# A nanobody against a YraN family protein from Levyella

A tyrosine on a strand of this Levyella YraN family protein offers a binder both an aromatic ring to lie against and a backbone to pair with. Nearby are a largely hydrophobic helix and several loops. The binder is a 125-residue nanobody, numbered sequentially like the target. Every complex here is a computer model, and every binding outcome a prediction drawn from it.

Target: MSTTLQGRNAEQAVAALYQEHGYQILEHNFRSRHGEIDIIAARGQTLHFIEVKARTNKRYAYPQEAVCAWKRRRLSLTALYYLVRHPYLPYAVYLFDVAEVYLQQRRIRVLQNAFPMESSRWMS

Starting nanobody: QVQLQESGGGLVQAGGSLRLSCAASGRTGSPDAMGWFRKAPGKEREFVAAINVPFNFTYYADSVKGRFAFSRDNAKNTVYLQMNSLKPEDTAVYYCVAMFFRRVRPSSRLLSRYWGQGTQVTVSS

Modelled complex:
């Protein structure tokens, strides 16, 4: 379960974790008319679009890919908007990450490159 | 490699119109995104308009929304920027950019970016 306050705490923890691993945080809560991306971070030539999910408990029934198809679509549209707005940035590789924050256990689990850019209904 | 050829710039009086075009060649597939940026003297390069081809959405900077219209001719691999109601502050070199997204192995996502040489637009008062 995540509230606005719990969500912000989770996002800050994920950003700190990425910074500890040498990432530069470029954006928090980058928005487009399609949605928002919680964190955009970079290291070397690689750009990461990070979805943060706050959890209050562990459930084995929840898959690691709990970002549903249409959420992935909204993330893809927002990432494309970021990329087209900043074509002069030096990054050559882009990845979508999912960071799961288990608030009670005070753990963060990161799945980098969790899914590809969504392209379902109107492109091949 | 991809080559971008811009055309259609020139001198026009305020209130007038120009149509820029940008043709992409040297690659068989369509770009995944194309856009226009501009650089005025003493200012940083500024986003003008773009399209993401897979989702067929267009985007405009607030300063040009309602006056500029982005369009695309898929058959010619060409994009256009129709610029209406031009103002002196629209004076700039306009650059076309094309972006290609490529999947290399399941784990890698590559982004290639190609820029045109630019075309001058000058709007006189």
């Amino acid at each position: 379960m995540s509230t606005t306050l719990q969500g912000r705490n989770a996002e800050q923890a994920v950003a700190a974790l990425y910074q500890e691993h040498g990432y530069q945080i470029l954006e928090h809560n980058f928005r487009s008319r399609h949605g928002e991306i919680d964190i955009i971070a970079a290291r070397g030539q690689t750009l990461h679009f990070i979805e943060v999910k706050a959890r209050t408990n562990k459930r084995y029934a929840y898959p690691q890919e709990a970002v549903c198809a249409w959420k992935r679509r909204r993330l893809s549209l927002t990432a494309l908007y970021y990329l087209v707005r900043h074509p002069y940035l030096p990054y050559a590789v882009y990845l979508f990450d999912v960071a799961e924050v288990y608030l009670q256990q005070r753990r963060i689990r990161v799945l980098q490159n969790a899914f590809p850019m969504e392209s379902s209904r109107w492109m091949s | 490699q991809v080559q971008l050829q811009e055309s259609g710039g020139g001198l026009v009086q305020a209130g007038g119109s120009l149509r820029l075009s940008c043709a992409a060649s040297g690659r068989t597939g369509s770009p995944d995104a194309m856009g226009w940026f501009r650089k005025a003297p003493g200012k940083e390069r500024e986003f003008v308009a773009a399209i993401n081809v897979p989702f067929n959405f267009t985007y405009y900077a607030d300063s040009v929304k309602g006056r500029f219209a982005f369009s695309r001719d898929n058959a010619k691999n060409t994009v256009y920027l129709q610029m209406n109601s031009l103002k002196p502050e629209d004076t700039a070199v306009y650059y076309c950019v094309a972006m290609f997204f490529r999947r290399v192995r399941p784990s890698s996502r590559l982004l290639s970016r190609y820029w045109g040489q630019g075309t001058q637009v000058t709007v006189s008062s």

## 1. A50F, P54I and R109V

In the nanobody's CDR2, A50 rests on target V84 and P54 grazes target W122. In CDR3, R109 pairs backbones with target Y94 and lies against Y94 and P116. The mutant is expected to be a weaker binder, so the start remains the working design. F50 still meets V84, and I54 reaches target S119. V109 keeps the pairing but loses the packing, perhaps because valine is too short.

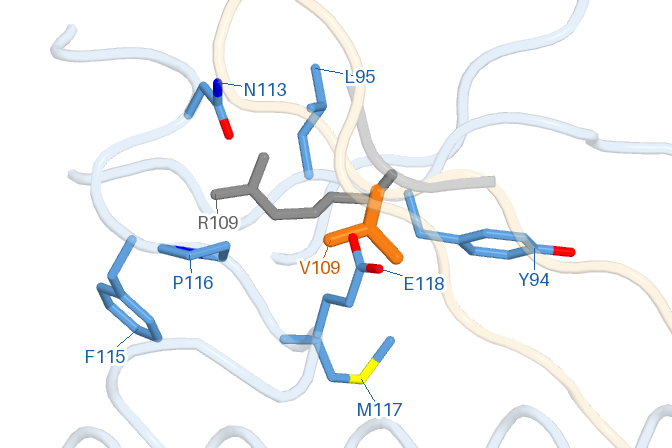
R109V near target Y94 and P116, with the old side chain gray, the new one orange and target residues blue. In every panel, a dashed line is a polar contact in that particular model; some don't hold up in repeat predictions, and the text doesn't count them.

## 2. D32Q, P54N and R113Y

Binder D32, in CDR1, has no stable contact, and P54 skims target W122. R113, in CDR3, hydrogen-bonds to the target backbone at P87, L89 and Y91. A stronger binder is expected, and this becomes the working design. Q32 meets target L80, N54 forms a backbone hydrogen bond with S120, and Y113 lies on P87 while bonding to the L83 backbone. Extra contact with the helix may help, though no mutation can be singled out.

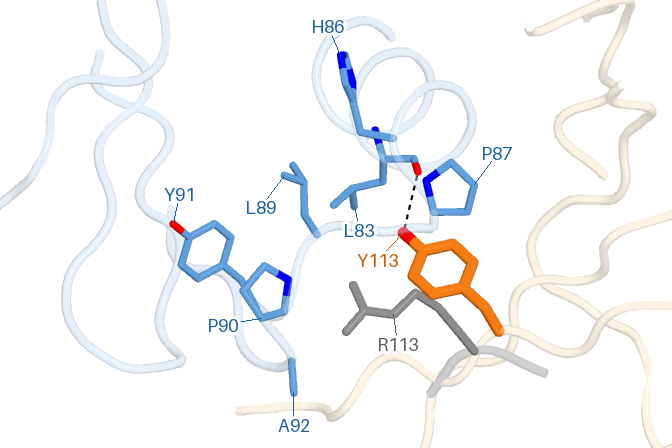
R113Y beside target L83, P87 and L89.

## 3. A50V, Y59F and L111S

Binder A50 touches target V84. Y59, in CDR2, sits against target R33, H34 and Y81 and hydrogen-bonds to H34. L111, in CDR3, covers target L83 and Y94 and pairs with the A92 backbone. This mutant is expected to be a much weaker binder and is dropped. It cannot be placed reliably on the target. Losing both a hydroxyl and a hydrophobic side chain is a plausible cause.

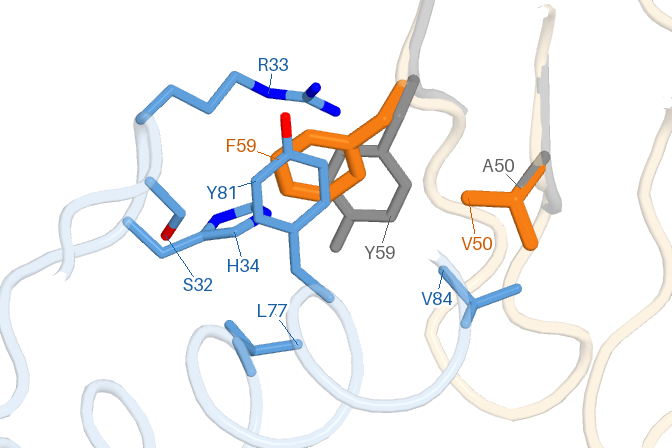
Y59F and A50V laid onto the earlier pose, near target H34, Y81 and V84.

## 4. N52L, S107Y, R109Y and L111R

Binder N52, in CDR2, brushes target L80. In CDR3, S107 has no steady partner, R109 now only skims target A92 to Y94, and L111 covers L83 and Y94. The result is expected to be a stronger binder and becomes the working design.

L52 settles on target L77 and L80, and Y107 lies along N113 to P116. Y109 restores the pairing with Y94, packs against Y94 and M117, and hydrogen-bonds to the M117 backbone. R111 bonds to the H86 and L89 backbone. The tyrosines probably help by covering more nonpolar surface.

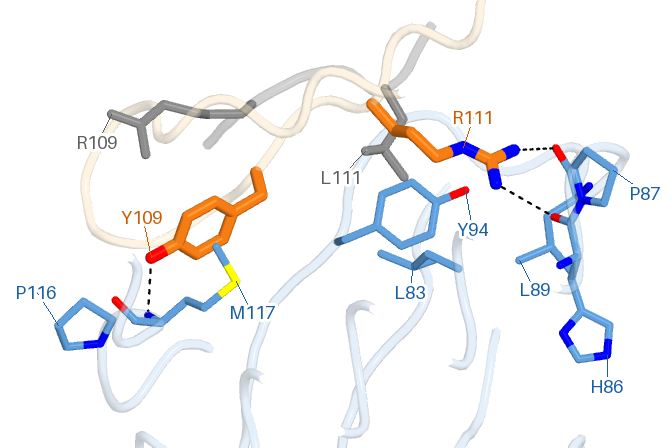
L111R and R109Y among target H86, L89, Y94 and M117.

## 5. R111L

This reversion removes the binder arginine that lies on target Y94 and bonds to the H86 and L89 backbone. The mutant is expected to be about as strong a binder, and R111 stays. Leucine again covers target L83 and Y94 and pairs with A92. Nonpolar contact apparently substitutes for the arginine's bonds, suggesting that the previous gain came from the other mutations.

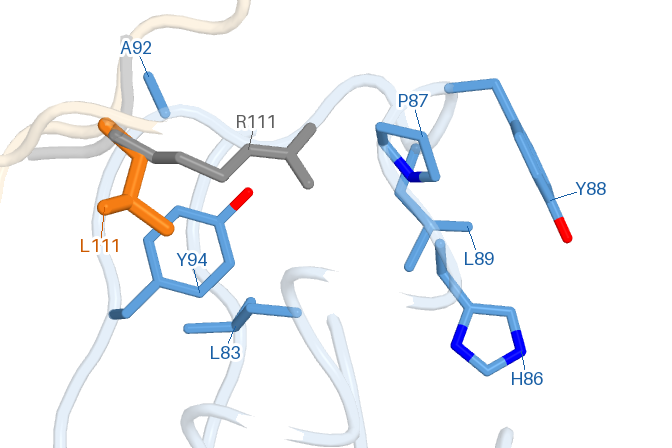
R111L between target L83, L89 and Y94.

## 6. F57L

Binder F57, in CDR2, rests against target H34 and L77. With leucine there, the nanobody is expected to be a stronger binder, and the mutation is kept. L57 touches the same residues, so its contacts do not explain the gain. A smaller, flexible side chain may simply fit better.

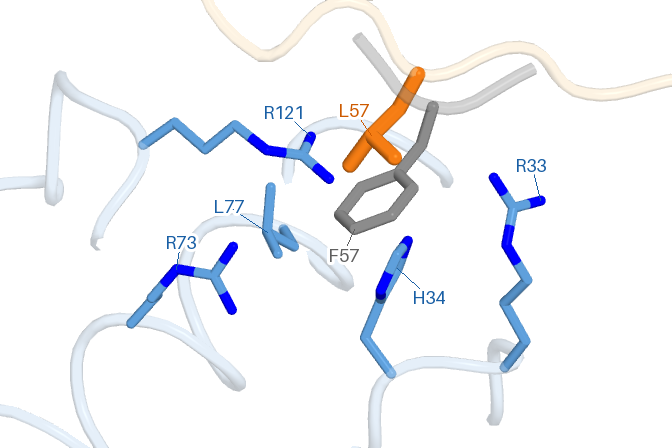
F57L beside target H34 and L77.

## 7. L57N, Y109K, L110I and Y113I

Binder L57 contacts target H34 and L77, Y109 holds Y94 and M117, L110 rests on A92, and Y113 bonds to the L83 backbone. A weaker binder is expected, leaving the working design unchanged. N57 and I110 only graze their neighbors, K109 keeps the backbone pairing but leaves Y94's ring, and I113 loses the bond to L83. These losses probably add up.

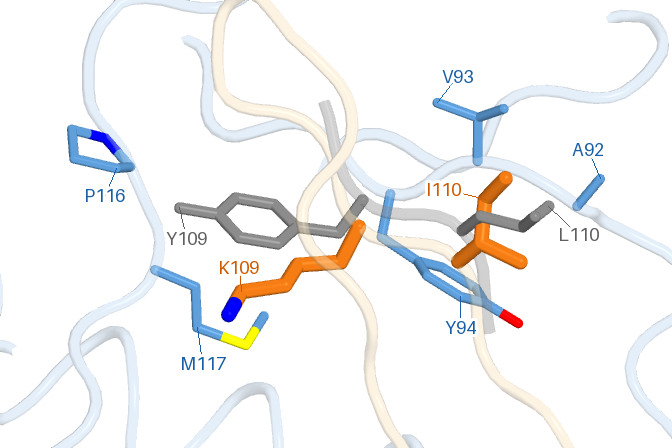
Y109K and L110I near target A92, Y94 and M117.

## 8. N54Q, Y59M, P106S and L110W

Binder N54 skims target S119 and R121, while Y59 bonds to H34 and touches R33 and Y81. In CDR3, P106 brushes target N113 and L110 rests on A92. The mutant is expected to be a weaker binder and is set aside. Q54 reaches target W122, W110 adds V93, and S106 changes little. M59 lies on Y81 and V84 but gives up R33 and H34, which may outweigh the additions.

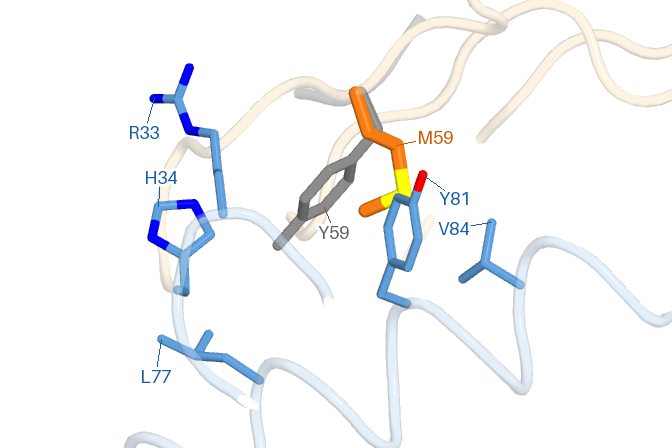
Y59M among target R33, H34, Y81 and V84.

## 9. L52N, Y109W and Y113F

Binder L52 sits on target L80, Y109 pairs with Y94 and bonds to the M117 backbone, and Y113 bonds to the L83 backbone. This combination is expected to be a much weaker binder and is discarded. N52 still touches L80. W109 reaches target M123 but pairs with A92 instead of Y94, and both former tyrosine positions lose their bonds to M117 and L83. Aromatic bulk alone seems insufficient.

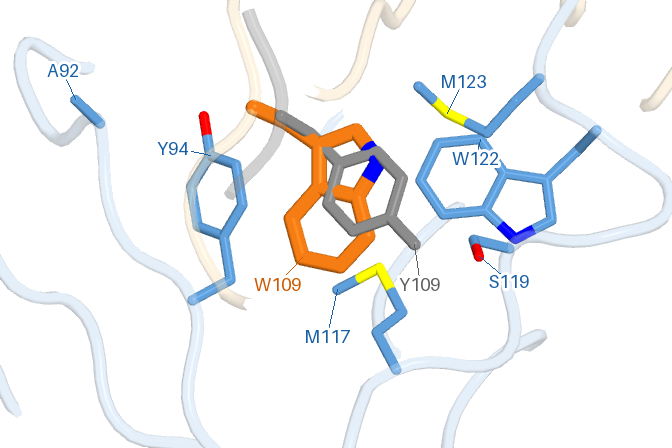
Y109W near target A92, Y94 and M117, with the old binder laid onto the new pose.

## 10. R105Q

Binder R105, in CDR3, makes no lasting contact with the target. The glutamine mutant is expected to be a weaker binder, so arginine stays. Q105 makes no contact either, leaving no direct explanation. Binder R111 does lose its hold on target Y91 and A92, which hints at an effect on loop shape.

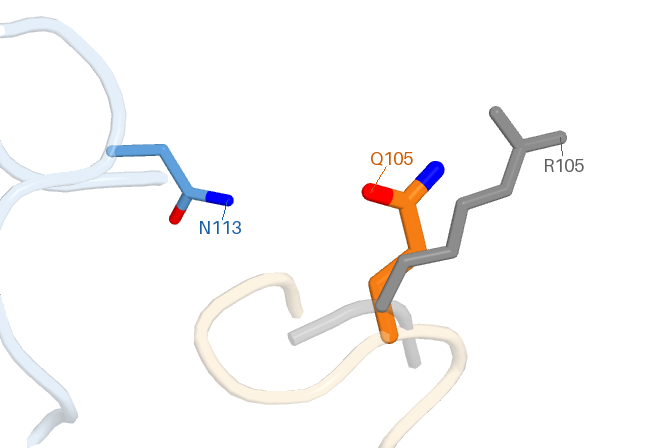
R105Q near target N113.

## 11. A50L, M99E and Y109L

Binder A50 and CDR3's M99 both touch target V84, while Y109 holds Y94 and M117. A much weaker binder is expected, and the mutant is dropped. The pose shifts, L50 spreads across target Y81, V84 and R85, and E99 places a charge against nonpolar V84. L109 packs against Y94, M117 and M123 without hydrogen bonds. Crowding, a poorly solvated charge and lost pairing could each contribute.

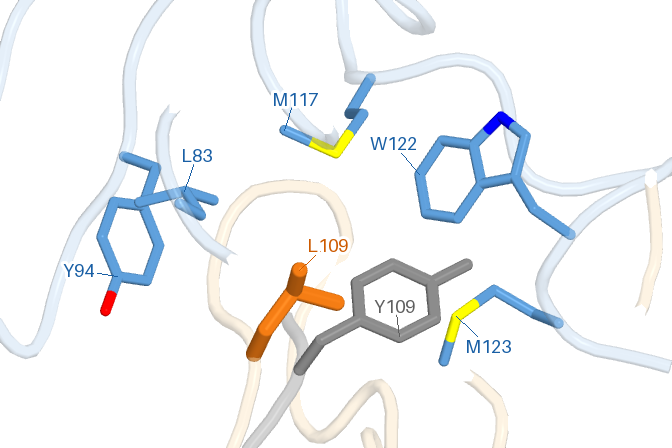
Y109L near target Y94, M117 and M123, with the old binder laid onto the new pose.

## 12. L52M, L57M and Y109R

Binder L52 contacts target L80, L57 contacts H34 and L77, and Y109 grips Y94 and M117. The mutant is expected to be a far weaker binder, so the working design stands. Both methionines keep the leucines' contacts, and M52 adds target Y81 and V84. R109 merely skims A92 to Y94, making the lost tyrosine the likeliest cause.

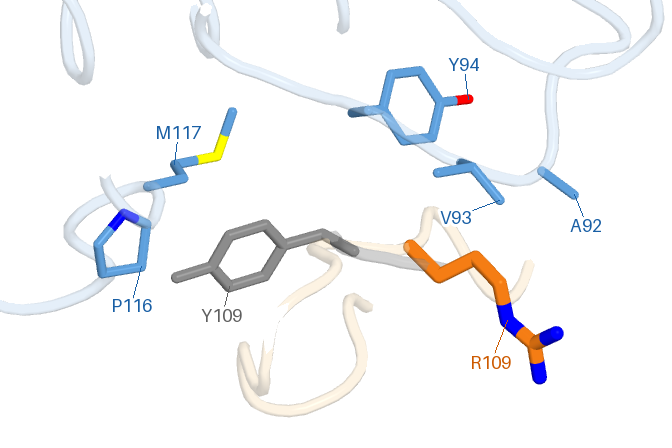
Y109R beside target A92, V93 and Y94.

## 13. V104L

Binder V104, in CDR3, has no regular target partner. The mutant is expected to be neither a stronger nor a weaker binder, and valine stays. L104 just brushes target V93, probably too lightly to matter.

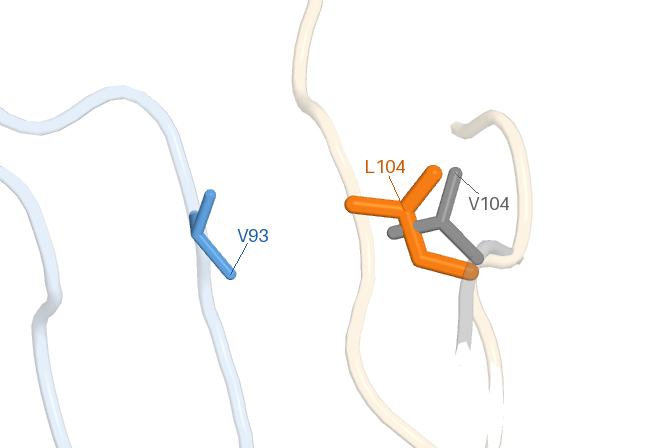
V104L near target V93.

## 14. S30N, M99L and F101V

Binder S30, in CDR1, has no steady contact. M99 touches target V84, and CDR3's F101 covers L80, L83 and Y94. This mutant is expected to be a stronger binder and becomes the working design. N30 remains free, L99 moves to L83, and V101 keeps only Y94. Binder A33, L52 and Y113 gain packing on target V84, L77 and L83, respectively, so smaller side chains may let the helix seat better.

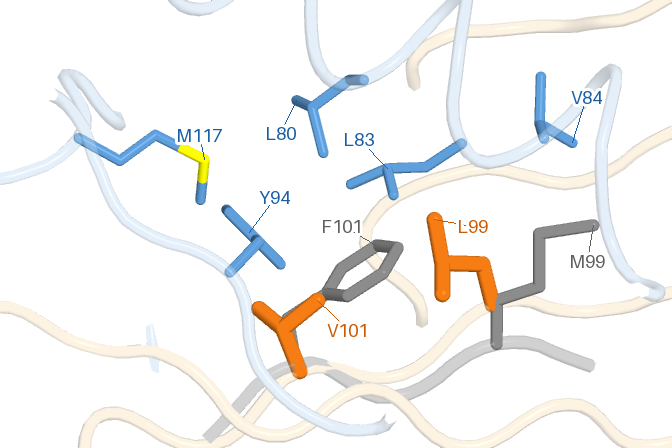
F101V and M99L among target L80, L83, V84 and Y94.

## 15. Y107F, S108D and Y109N

Binder Y107 makes a backbone hydrogen bond with target N113 and lies on F115 and P116. S108 touches target L95, and Y109 holds Y94 and M117. A weaker binder is expected, and the mutations are not kept. F107 only grazes target V93 and N113, D108 loses L95, and N109 keeps Y94 but loses M117. CDR3 appears to loosen its hold on this target loop.

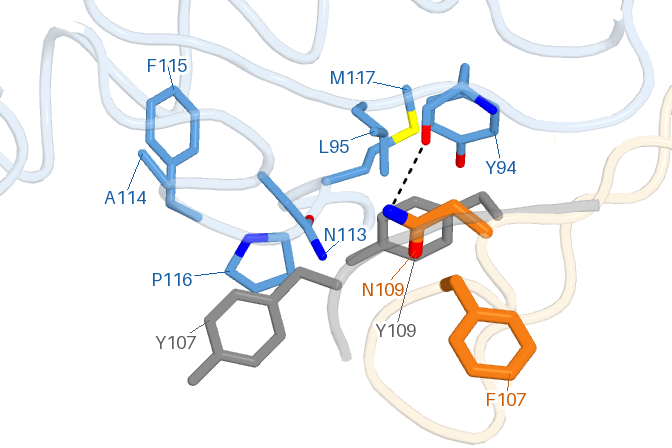
Y109N and Y107F near target Y94, F115, P116 and M117.

## What this target wants

The best design comes from mutant 14 and carries S30N, D32Q, N52L, P54N, F57L, M99L, F101V, S107Y, R109Y, L111R and R113Y. Its interface is modeled with confidence, and it is expected to be a much stronger binder than the start.

Final nanobody: QVQLQESGGGLVQAGGSLRLSCAASGRTGNPQAMGWFRKAPGKEREFVAAILVNFNLTYYADSVKGRFAFSRDNAKNTVYLQMNSLKPEDTAVYYCVALFVRRVRPYSYLRSYYWGQGTQVTVSS

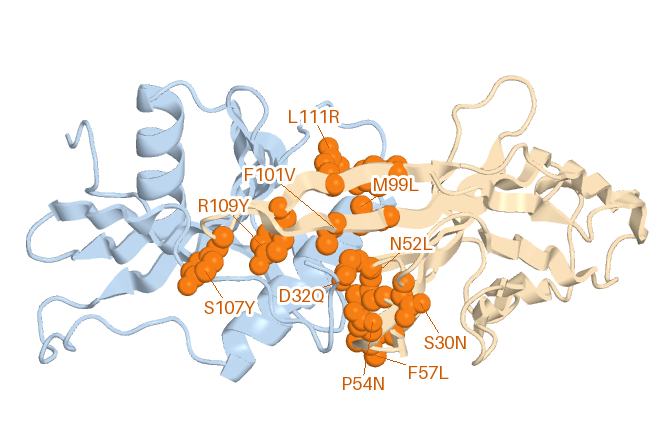
The final complex, with the target pale blue, the binder pale orange and side chains that differ from the start as orange spheres.

The predictions favor a CDR3 that pairs with the target backbone at A92 and Y94, with tyrosine at binder 109 bridging Y94 and M117. Every replacement of that tyrosine fares worse, though always alongside other mutations. They also favor tyrosines at binder 107, against target F115 and P116, and at binder 113, against L83 and P87. Binder 111 accepts arginine or leucine.

Along the target helix from L77 to V84, the favored side chains are modest and hydrophobic: alanine at binder 50, leucine at 52, 57 and 99, and valine nearby at 101. Binder Y59 supplies a hydrogen bond to target H34, and framework F37, F47 and W115 cover the region around target R85 to Y88.

Single mutations support leucine over phenylalanine at binder 57 and keeping R105 despite its lack of contacts. More tentatively, the predictions argue against enlarging binder A50, placing polar or charged residues at 57 or 99, and replacing the interface tyrosines, even with other aromatics.